Designing an antibody Fv against a bacterial DUF4258 domain-containing protein

The binder covers a mixed surface of this DUF4258 protein: strands bearing hydrophobic and charged side chains, a largely charged helix, and a loop carrying a phenylalanine. All structures and binding outcomes here are computed estimates, untested by experiment.

Target: MAVRFHPHAQERMSERGATEDEVKATVQQGEQFAAKFGRTGFRRNFALDGEWRGRHYKTKQVEAYAAQEGTDWLVITVITRFF

Starting design: VH: EVQLQESGPSLVKPSQTLSLTCSVTGDSITYFAWSWIRKFPGNKLEYMGYIDLNGDTSYHPSLKSRISITRDTSKNQYYLQLNSVTTEDTATYYCARDGDNYWGQGTSVTVSS VL: DIVLTQSPATLSVTPGDSVSLSCRASQSVDPYLHWYQQKSHESPRLLIKYAIDRSSGIPSRFSGSGSGTDFTLSINSVETEDFGMYFCQQDATDTITFGGGTKLEIK

The two are predicted to dock like this:
């Protein structure tokens, strides 16, 4: 139920333009899949229609990779893609 | 800050077991995958294997009959055992946190009579 | 196993030259292709992750490109500190592999 962030994920979120709210929504409402290294992956698209690093994009996709802790999730890293 | 350090013997005789320890400080080993990589004379790298956050392992097929990677989360350490070594196992051995830029300094191991 | 073939095996260049290093995979690894640099007596250093993502602290003269099975590391205006070994690595499968390496040396 709760979504927590490892410091590593917080650094990646800043670098890759993912907000805490986006990552929480991705874990709570996104597509779940098995990921490498025993992690669980979550993926969700967000409407952006705006700029990232000087270019315009319509969509931001957030992927979160997490370790399960009981009913809670610890997010270890994130990846973003812009289209 | 995460730091990794390899430790173990620098000289091992053929047919013996090479045992190395990676000591990790600055983060818990529970949440990441941890690997052993070696560099042979001649500058070739081999990814030997990893242990994941569930304690499950994956090994390079050429090594799977004689390699074991284990961990002790209470000591924040993980280990390499390589059985039945030959002179072809002479290399520099690295521990690393998979997926990022945290590597140990490497430890040189010579397999010789 | 996914085989990564790097070419050329050796590049001899003068500082200031621009170079491209090739890595070809035996099957698609997209986007799980990463580039490492290793200088003499140092541990490997991650340069590029996921084919194109420059790692933190890596100079902008390094860039990655490619997809599927064909990947390139480019170094624009090689500096004296850039000489050493370059390896591609894939982790698209549980059996992680490195390429054979390209040695970048001074002409």
């Amino acid at each position: 139920m709760a979504v927590r962030f490892h410091p590593h994920a917080q650094e990646r979120m800043s670098e890759r333009g993912a907000t805490e709210d986006e990552v929480k929504a991705t874990v709570q409402q996104g597509e779940q899949f098995a990921a490498k290294f025993g992690r669980t992956g979550f993926r969700r698209n967000f409407a952006l229609d705006g700029e990232w690093r000087g270019r315009h994009y319509k969509t931001k996709q957030v992927e979160a990779y997490a370790a399960q802790e009981g009913t809670d999730w610890l997010v270890i890293t994130v990846i973003t893609r812009f289209f | 800050e995460v730091q990794l350090q390899e430790s173990g013997p620098s000289l091992v005789k053929p047919s013996q077991t090479l045992s190395l320890t990676c000591s990790v400080t600055g983060d818990s080993i529970t949440y990441f995958a941890w690997s052993w990589i070696r560099k042979f004379p001649g500058n070739k790298l081999e990814y030997m294997g990893y242990i994941d956050l569930n304690g499950d392992t994956s090994y390079h097929p050429s090594l799977k009959s004689r390699i074991s990677i284990t961990r002790d989360t209470s000591k924040n350490q993980y280990y390499l055992q390589l059985n039945s070594v030959t002179t072809e196992d002479t290399a520099t051995y690295y521990c690393a946190r998979d997926g990022d830029n945290y590597w140990g300094q490497g430890t040189s191991v010579t397999v010789s009579s | 196993d996914i085989v990564l073939t790097q070419s050329p095996a050796t590049l001899s260049v003068t500082p200031g030259d621009s170079v491209s290093l090739s890595c070809r995979a035996s099957q698609s690894v997209d986007p799980y292709l990463h580039w490492y640099q290793q200088k003499s007596h140092e541990s490997p250093r991650l340069l590029i992750k996921y084919a194109i993502d420059r790692s933190s602290g890596i100079p902008s003269r390094f860039s990655g490109s490619g997809s599927g099975t064909d990947f390139t590391l480019s170094i624009n205006s090689v500096e004296t500190e850039d000489f050493g070994m370059y390896f591609c690595q894939q982790d698209a499968t549980d059996t992680i592999t490195f390429g054979g390496g390209t040695k970048l040396e001074i002409k």

Numbering is sequential along each chain. At the start, heavy A33, Y50, D52 and D98 and light I96 surround target F37. Heavy Y31 and F32 lie against target I76, heavy D27 hydrogen-bonds to target H6, and light D91 forms a salt bridge with target K36.

Is the light S56A mutant a stronger or a weaker candidate for binding?

Prediction: Neither; it seems equivalent to the start, which remains the running best. This CDR-L2 serine only grazes target E15, and alanine makes no lasting contact, so the hydroxyl probably contributes little.

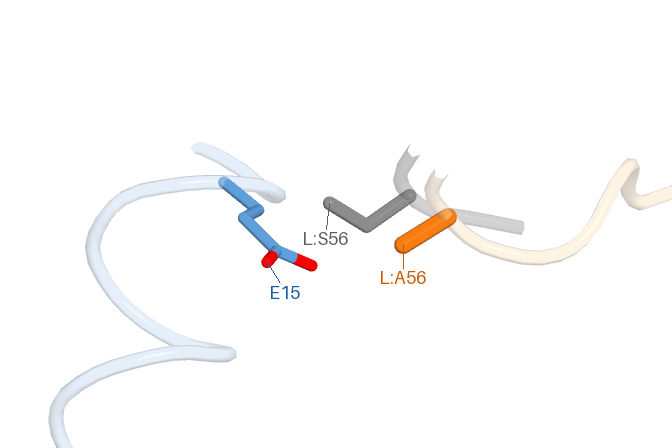
Light S56A is shown near target E15, with the old side chain gray, the new one orange and the target blue. In every panel, a dashed line is a polar contact in that particular model; a bond that most other predictions lack is treated as absent in the text.

How do heavy R97K and light I96D together affect the bound state?

Prediction: It is destabilised, and both are dropped. Beforehand, heavy R97 in CDR-H3 brushes target H8, and light I96 in CDR-L3 rests against target F37. The mutant cannot be placed reliably. Putting a carboxylate beside a phenyl ring is a plausible cost, but neither mutation is tested alone.

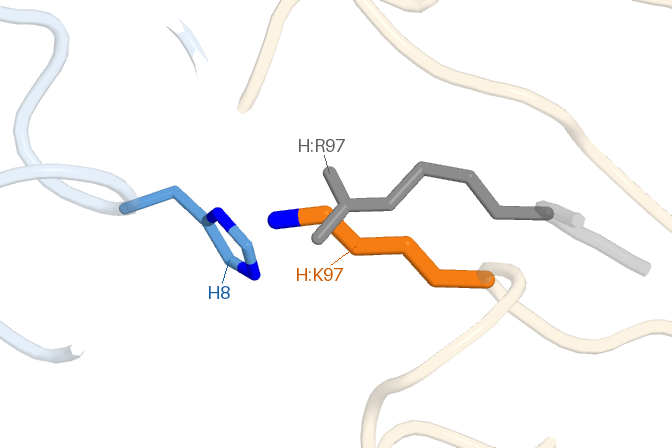
Heavy R97K is shown with target H8.

Is binding better after heavy D98E, or not?

Prediction: Better, yes, and this becomes the running best. Both acids at this CDR-H3 position contact target F37, while heavy F32 loses its contact with target H8. Glutamate's extra methylene may position the charge more comfortably beside the ring, though the contacts show no clear cause.

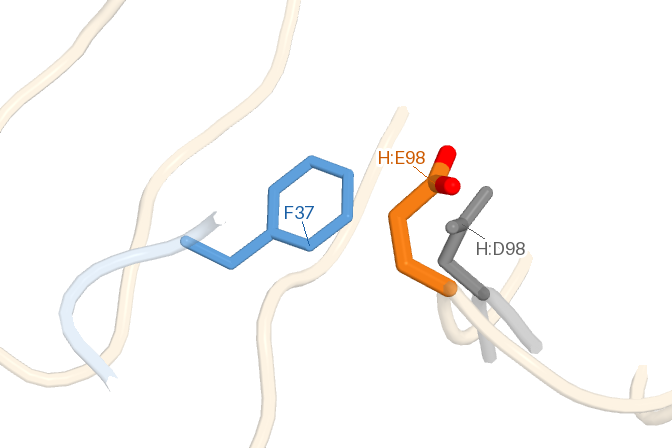
Heavy D98E is shown with target F37.

Does light A92Y hurt binding to the target?

Prediction: No, it is essentially neutral, and alanine stays. Either side chain at this CDR-L3 position merely skims target K36, so the added ring appears to find little to grip.

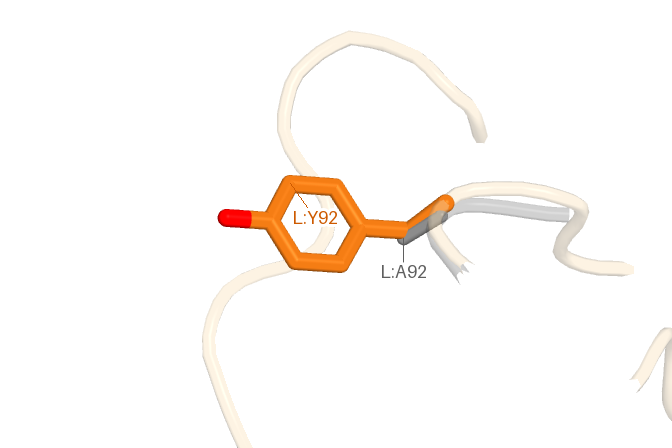
Light A92Y is shown with the old binder laid onto the new pose and no target residue close enough to draw.

What is the expected binding outcome of heavy F32L with heavy D100L?

Prediction: Probably greatly diminished binding, so the pair is discarded. In the running best, heavy F32 in CDR-H1 sits against target H6 and I76, and heavy D100 in CDR-H3 lightly touches target H8. The mutant has no dependable pose, and the loss cannot be assigned to either mutation.

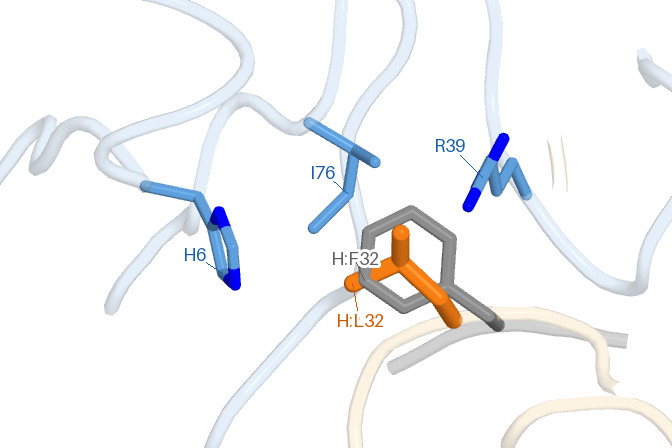
Heavy F32L is shown with target H6, R39 and I76.

Does light D94E make a stronger or a weaker candidate?

Prediction: Neither, it seems, and the running best stands. The CDR-L3 aspartate grazes target K36, whereas glutamate holds no steady contact. Elsewhere, light K49 comes near the similarly charged target R12, with no evident net penalty.

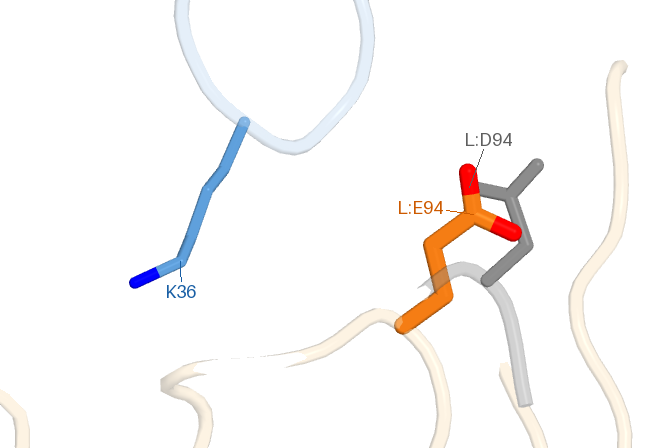
Light D94E is shown with target K36.

What does light D94W do to the bound state?

Prediction: Its stability is about unaltered, and the mutation is not kept. Tryptophan turns a glancing contact with target K36 into real packing. Heavy F32 and D100 gain contact with target H8, and heavy N54 hydrogen-bonds to the backbone of target G38, but light D91 stops packing against target K36. Added contacts need not improve a design.

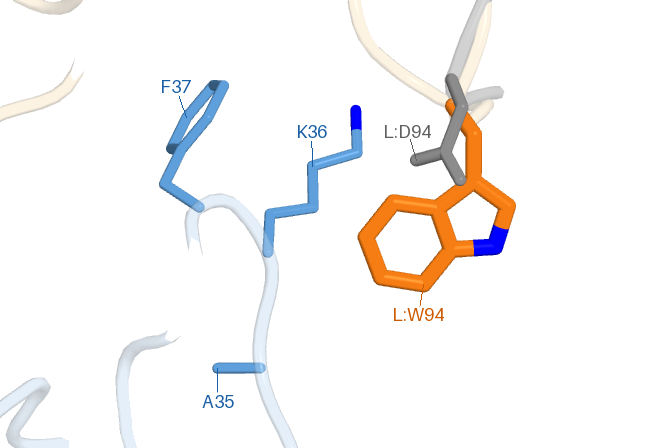
Light D94W is shown with target A35, K36 and F37, the old binder laid onto the new pose.

Is binding better after light P31I?

Prediction: Yes, and it joins heavy D98E in the running best. The CDR-L1 proline has no lasting contact, while isoleucine just reaches target R81. Light K49 gains a salt bridge to target E15 while nearing target R12, heavy D100 settles against target H8, and light D91 loses its packing on target K36. Replacing the rigid proline may let the interface adjust, which could matter more than the faint new contact.

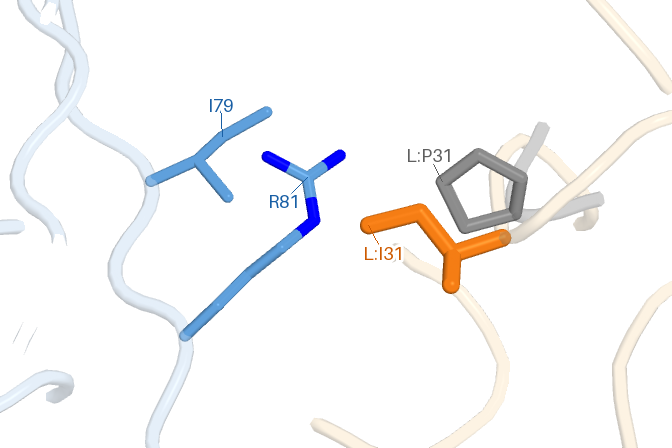
Light P31I is shown with target I79 and R81.

Does heavy A33L hurt binding?

Prediction: Yes, binding suffers badly, and the running best is unchanged. The small CDR-H1 alanine fits against target F37, and with leucine no reliable pose emerges. The larger side chain may be hard to accommodate among its present neighbours.

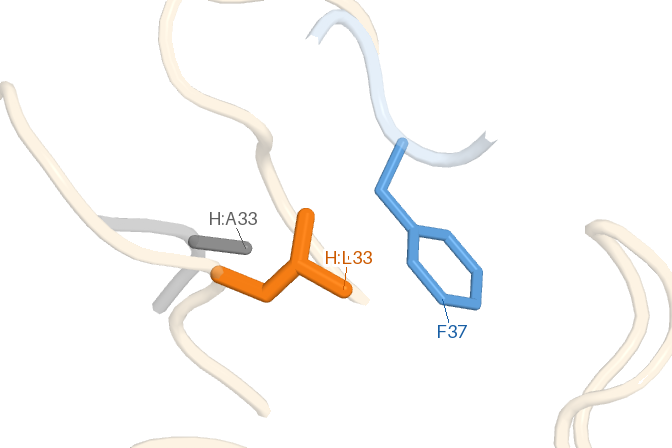
Heavy A33L is shown with target F37.

What outcome is expected from light I52V with light S56N?

Prediction: Probably unchanged binding, and neither CDR-L2 mutation is carried forward. Light position 52 has no steady target contact with either side chain. Light S56 brushes target E11 and E15, while asparagine packs against and hydrogen-bonds to target E11. That bond may only repay the cost of displacing water.

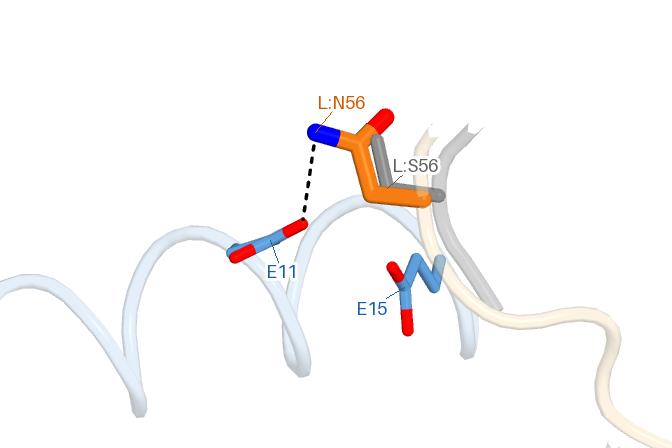
Light S56N is shown with target E11 and E15.

Is the heavy Y50G mutant a stronger or a weaker candidate?

Prediction: Far weaker, it seems, so tyrosine stays. Its ring in CDR-H2 lies against target F37, and the glycine mutant cannot be positioned with confidence. Removing the side chain probably takes away a wall of the pocket around that phenylalanine.

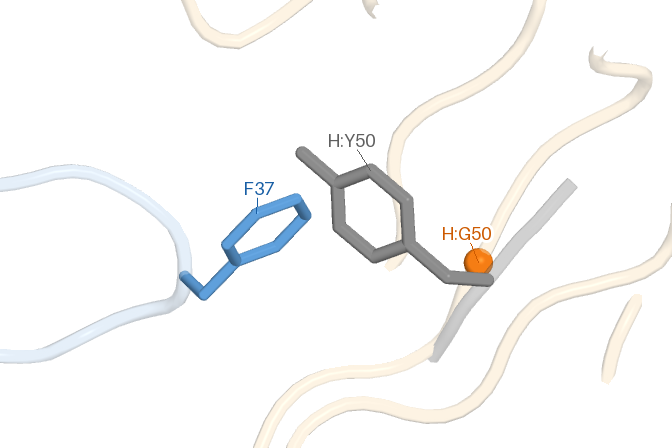
Heavy Y50G is shown with target F37.

How does heavy Y50L affect the bound state?

Prediction: It is strongly destabilised, and tyrosine is again retained. Leucine still contacts target F37, so contact alone does not explain the loss. Taken with the glycine mutant, this suggests a need for tyrosine's broad, flat ring, or perhaps its hydroxyl.

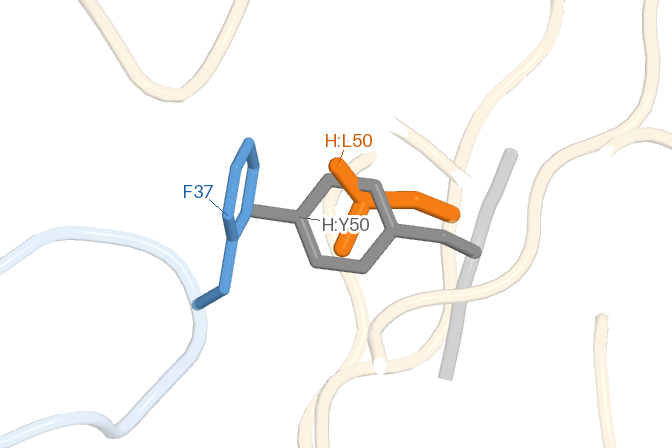
Heavy Y50L is shown with target F37.

Is binding better after heavy E98D, or not?

Prediction: No, it is worse, and glutamate stays. Both residues touch target F37, but the return to aspartate comes with loss of the salt bridge between light K49 and target E15. The longer acid is thus favored both with and without light P31I.

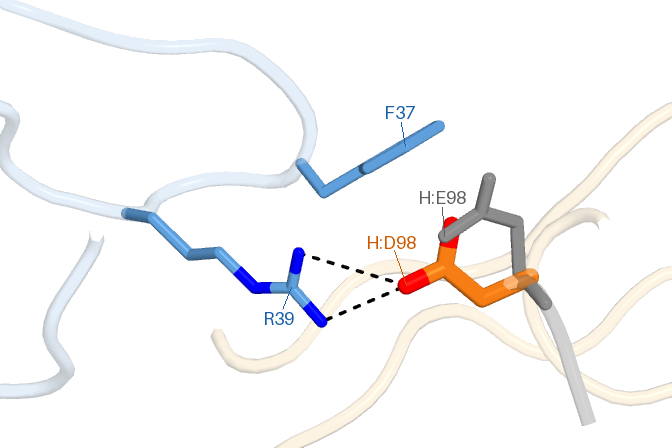
Heavy E98D is shown with target F37 and R39.

Does combining heavy F32L and heavy A33L hurt binding?

Prediction: No, it helps greatly, and both enter the running best. Heavy L32 keeps the phenylalanine's contacts with target H6, H8 and I76, and heavy L33 keeps the alanine's contact with target F37. Around them, heavy E98 gains a salt bridge to target R39, and light Y32 meets target I79. Against that, heavy D100 approaches the like charge of target E15, and heavy L53 loses its backbone hydrogen bond to target F37 and its packing on target F37 and R39.

Heavy A33L alone fares far worse on the same background, as does heavy F32L in its earlier pairing with heavy D100L. The adjacent leucines therefore seem to cooperate, perhaps because shrinking one side chain lets the loop accommodate growth of the next.

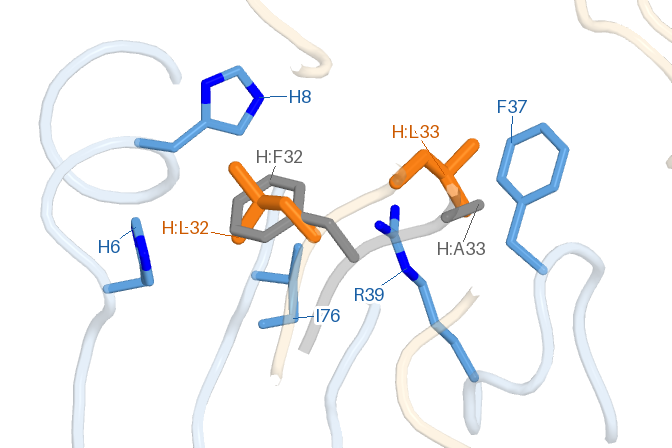
Heavy F32L and A33L are shown with target H6, H8, F37, R39 and I76.

What is the expected binding outcome of heavy D27S?

Prediction: Probably much diminished binding, so aspartate is kept. Its hydrogen bond from CDR-H1 to target H6 disappears, serine finds no steady partner, and the binder adopts a different pose. The carboxylate may help fix the binder's orientation with a reach that serine lacks.

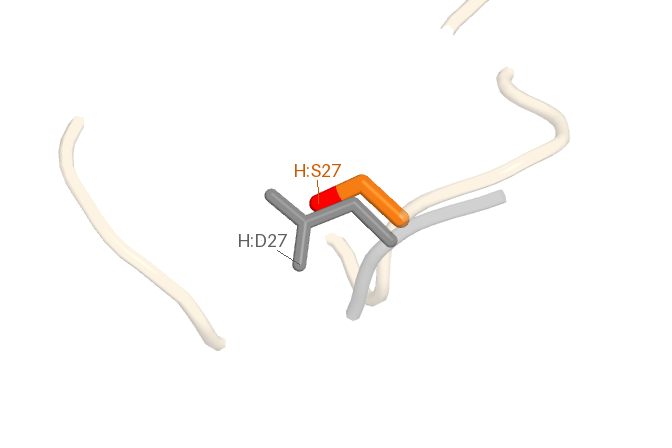
Heavy D27S is shown with the old binder laid onto the new pose and no target residue near enough to draw.

Does heavy Y31T give a stronger or a weaker candidate?

Prediction: Far weaker, it seems, and the running best holds. This CDR-H1 tyrosine covers target A67, L74 and I76 and hydrogen-bonds to target E69. Threonine instead touches and hydrogen-bonds to target H6. It is probably too short to cover the hydrophobic strand patch and reach the acid beside it.

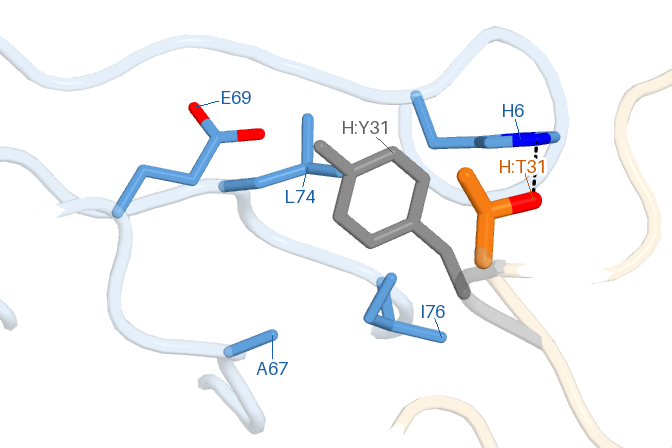
Heavy Y31T is shown with target H6, A67, E69, L74 and I76.

The best design overall carries heavy F32L, A33L and D98E with light P31I. It is predicted to be far better than the start, and its interface is modelled with confidence.

Final design: VH: EVQLQESGPSLVKPSQTLSLTCSVTGDSITYLLWSWIRKFPGNKLEYMGYIDLNGDTSYHPSLKSRISITRDTSKNQYYLQLNSVTTEDTATYYCAREGDNYWGQGTSVTVSS VL: DIVLTQSPATLSVTPGDSVSLSCRASQSVDIYLHWYQQKSHESPRLLIKYAIDRSSGIPSRFSGSGSGTDFTLSINSVETEDFGMYFCQQDATDTITFGGGTKLEIK

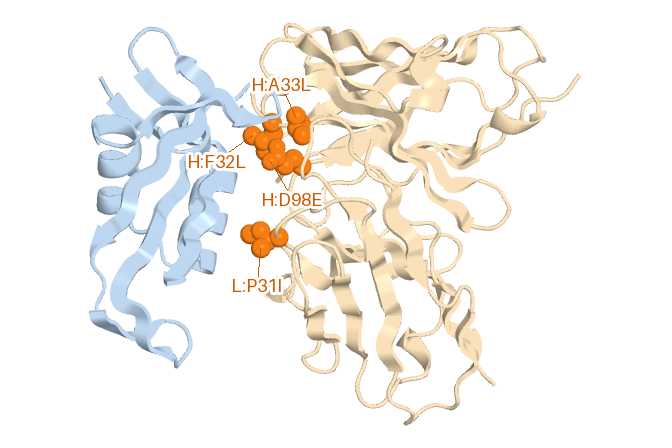
The whole final complex is shown with the target pale blue, the binder pale orange and the side chains that differ from the start as orange spheres.

The predictions favor a binder that encloses target F37, with tyrosine at heavy 50, leucine at heavy 33 and probably a hydrophobic residue at light 96. The leucine at heavy 33 is favored only alongside leucine at heavy 32, which lies against target H6, H8 and I76. The target's hydrophobic strand patch suits tyrosine at heavy 31, whose ring supplies packing and whose hydroxyl can pair with target E69.

Among polar positions, the predictions favor aspartate at heavy 27 for target H6, and glutamate at heavy 98, which reaches target R39 in the final model. Isoleucine is preferred to proline at light 31, possibly for indirect reasons, while the mutations tried at light 52, 56, 92 and 94 make little difference. The models argue against shrinking the tyrosines at heavy 31 and 50, shortening the side chains at heavy 27 and 98, enlarging heavy 33 on its own and, less certainly, placing a charge at light 96.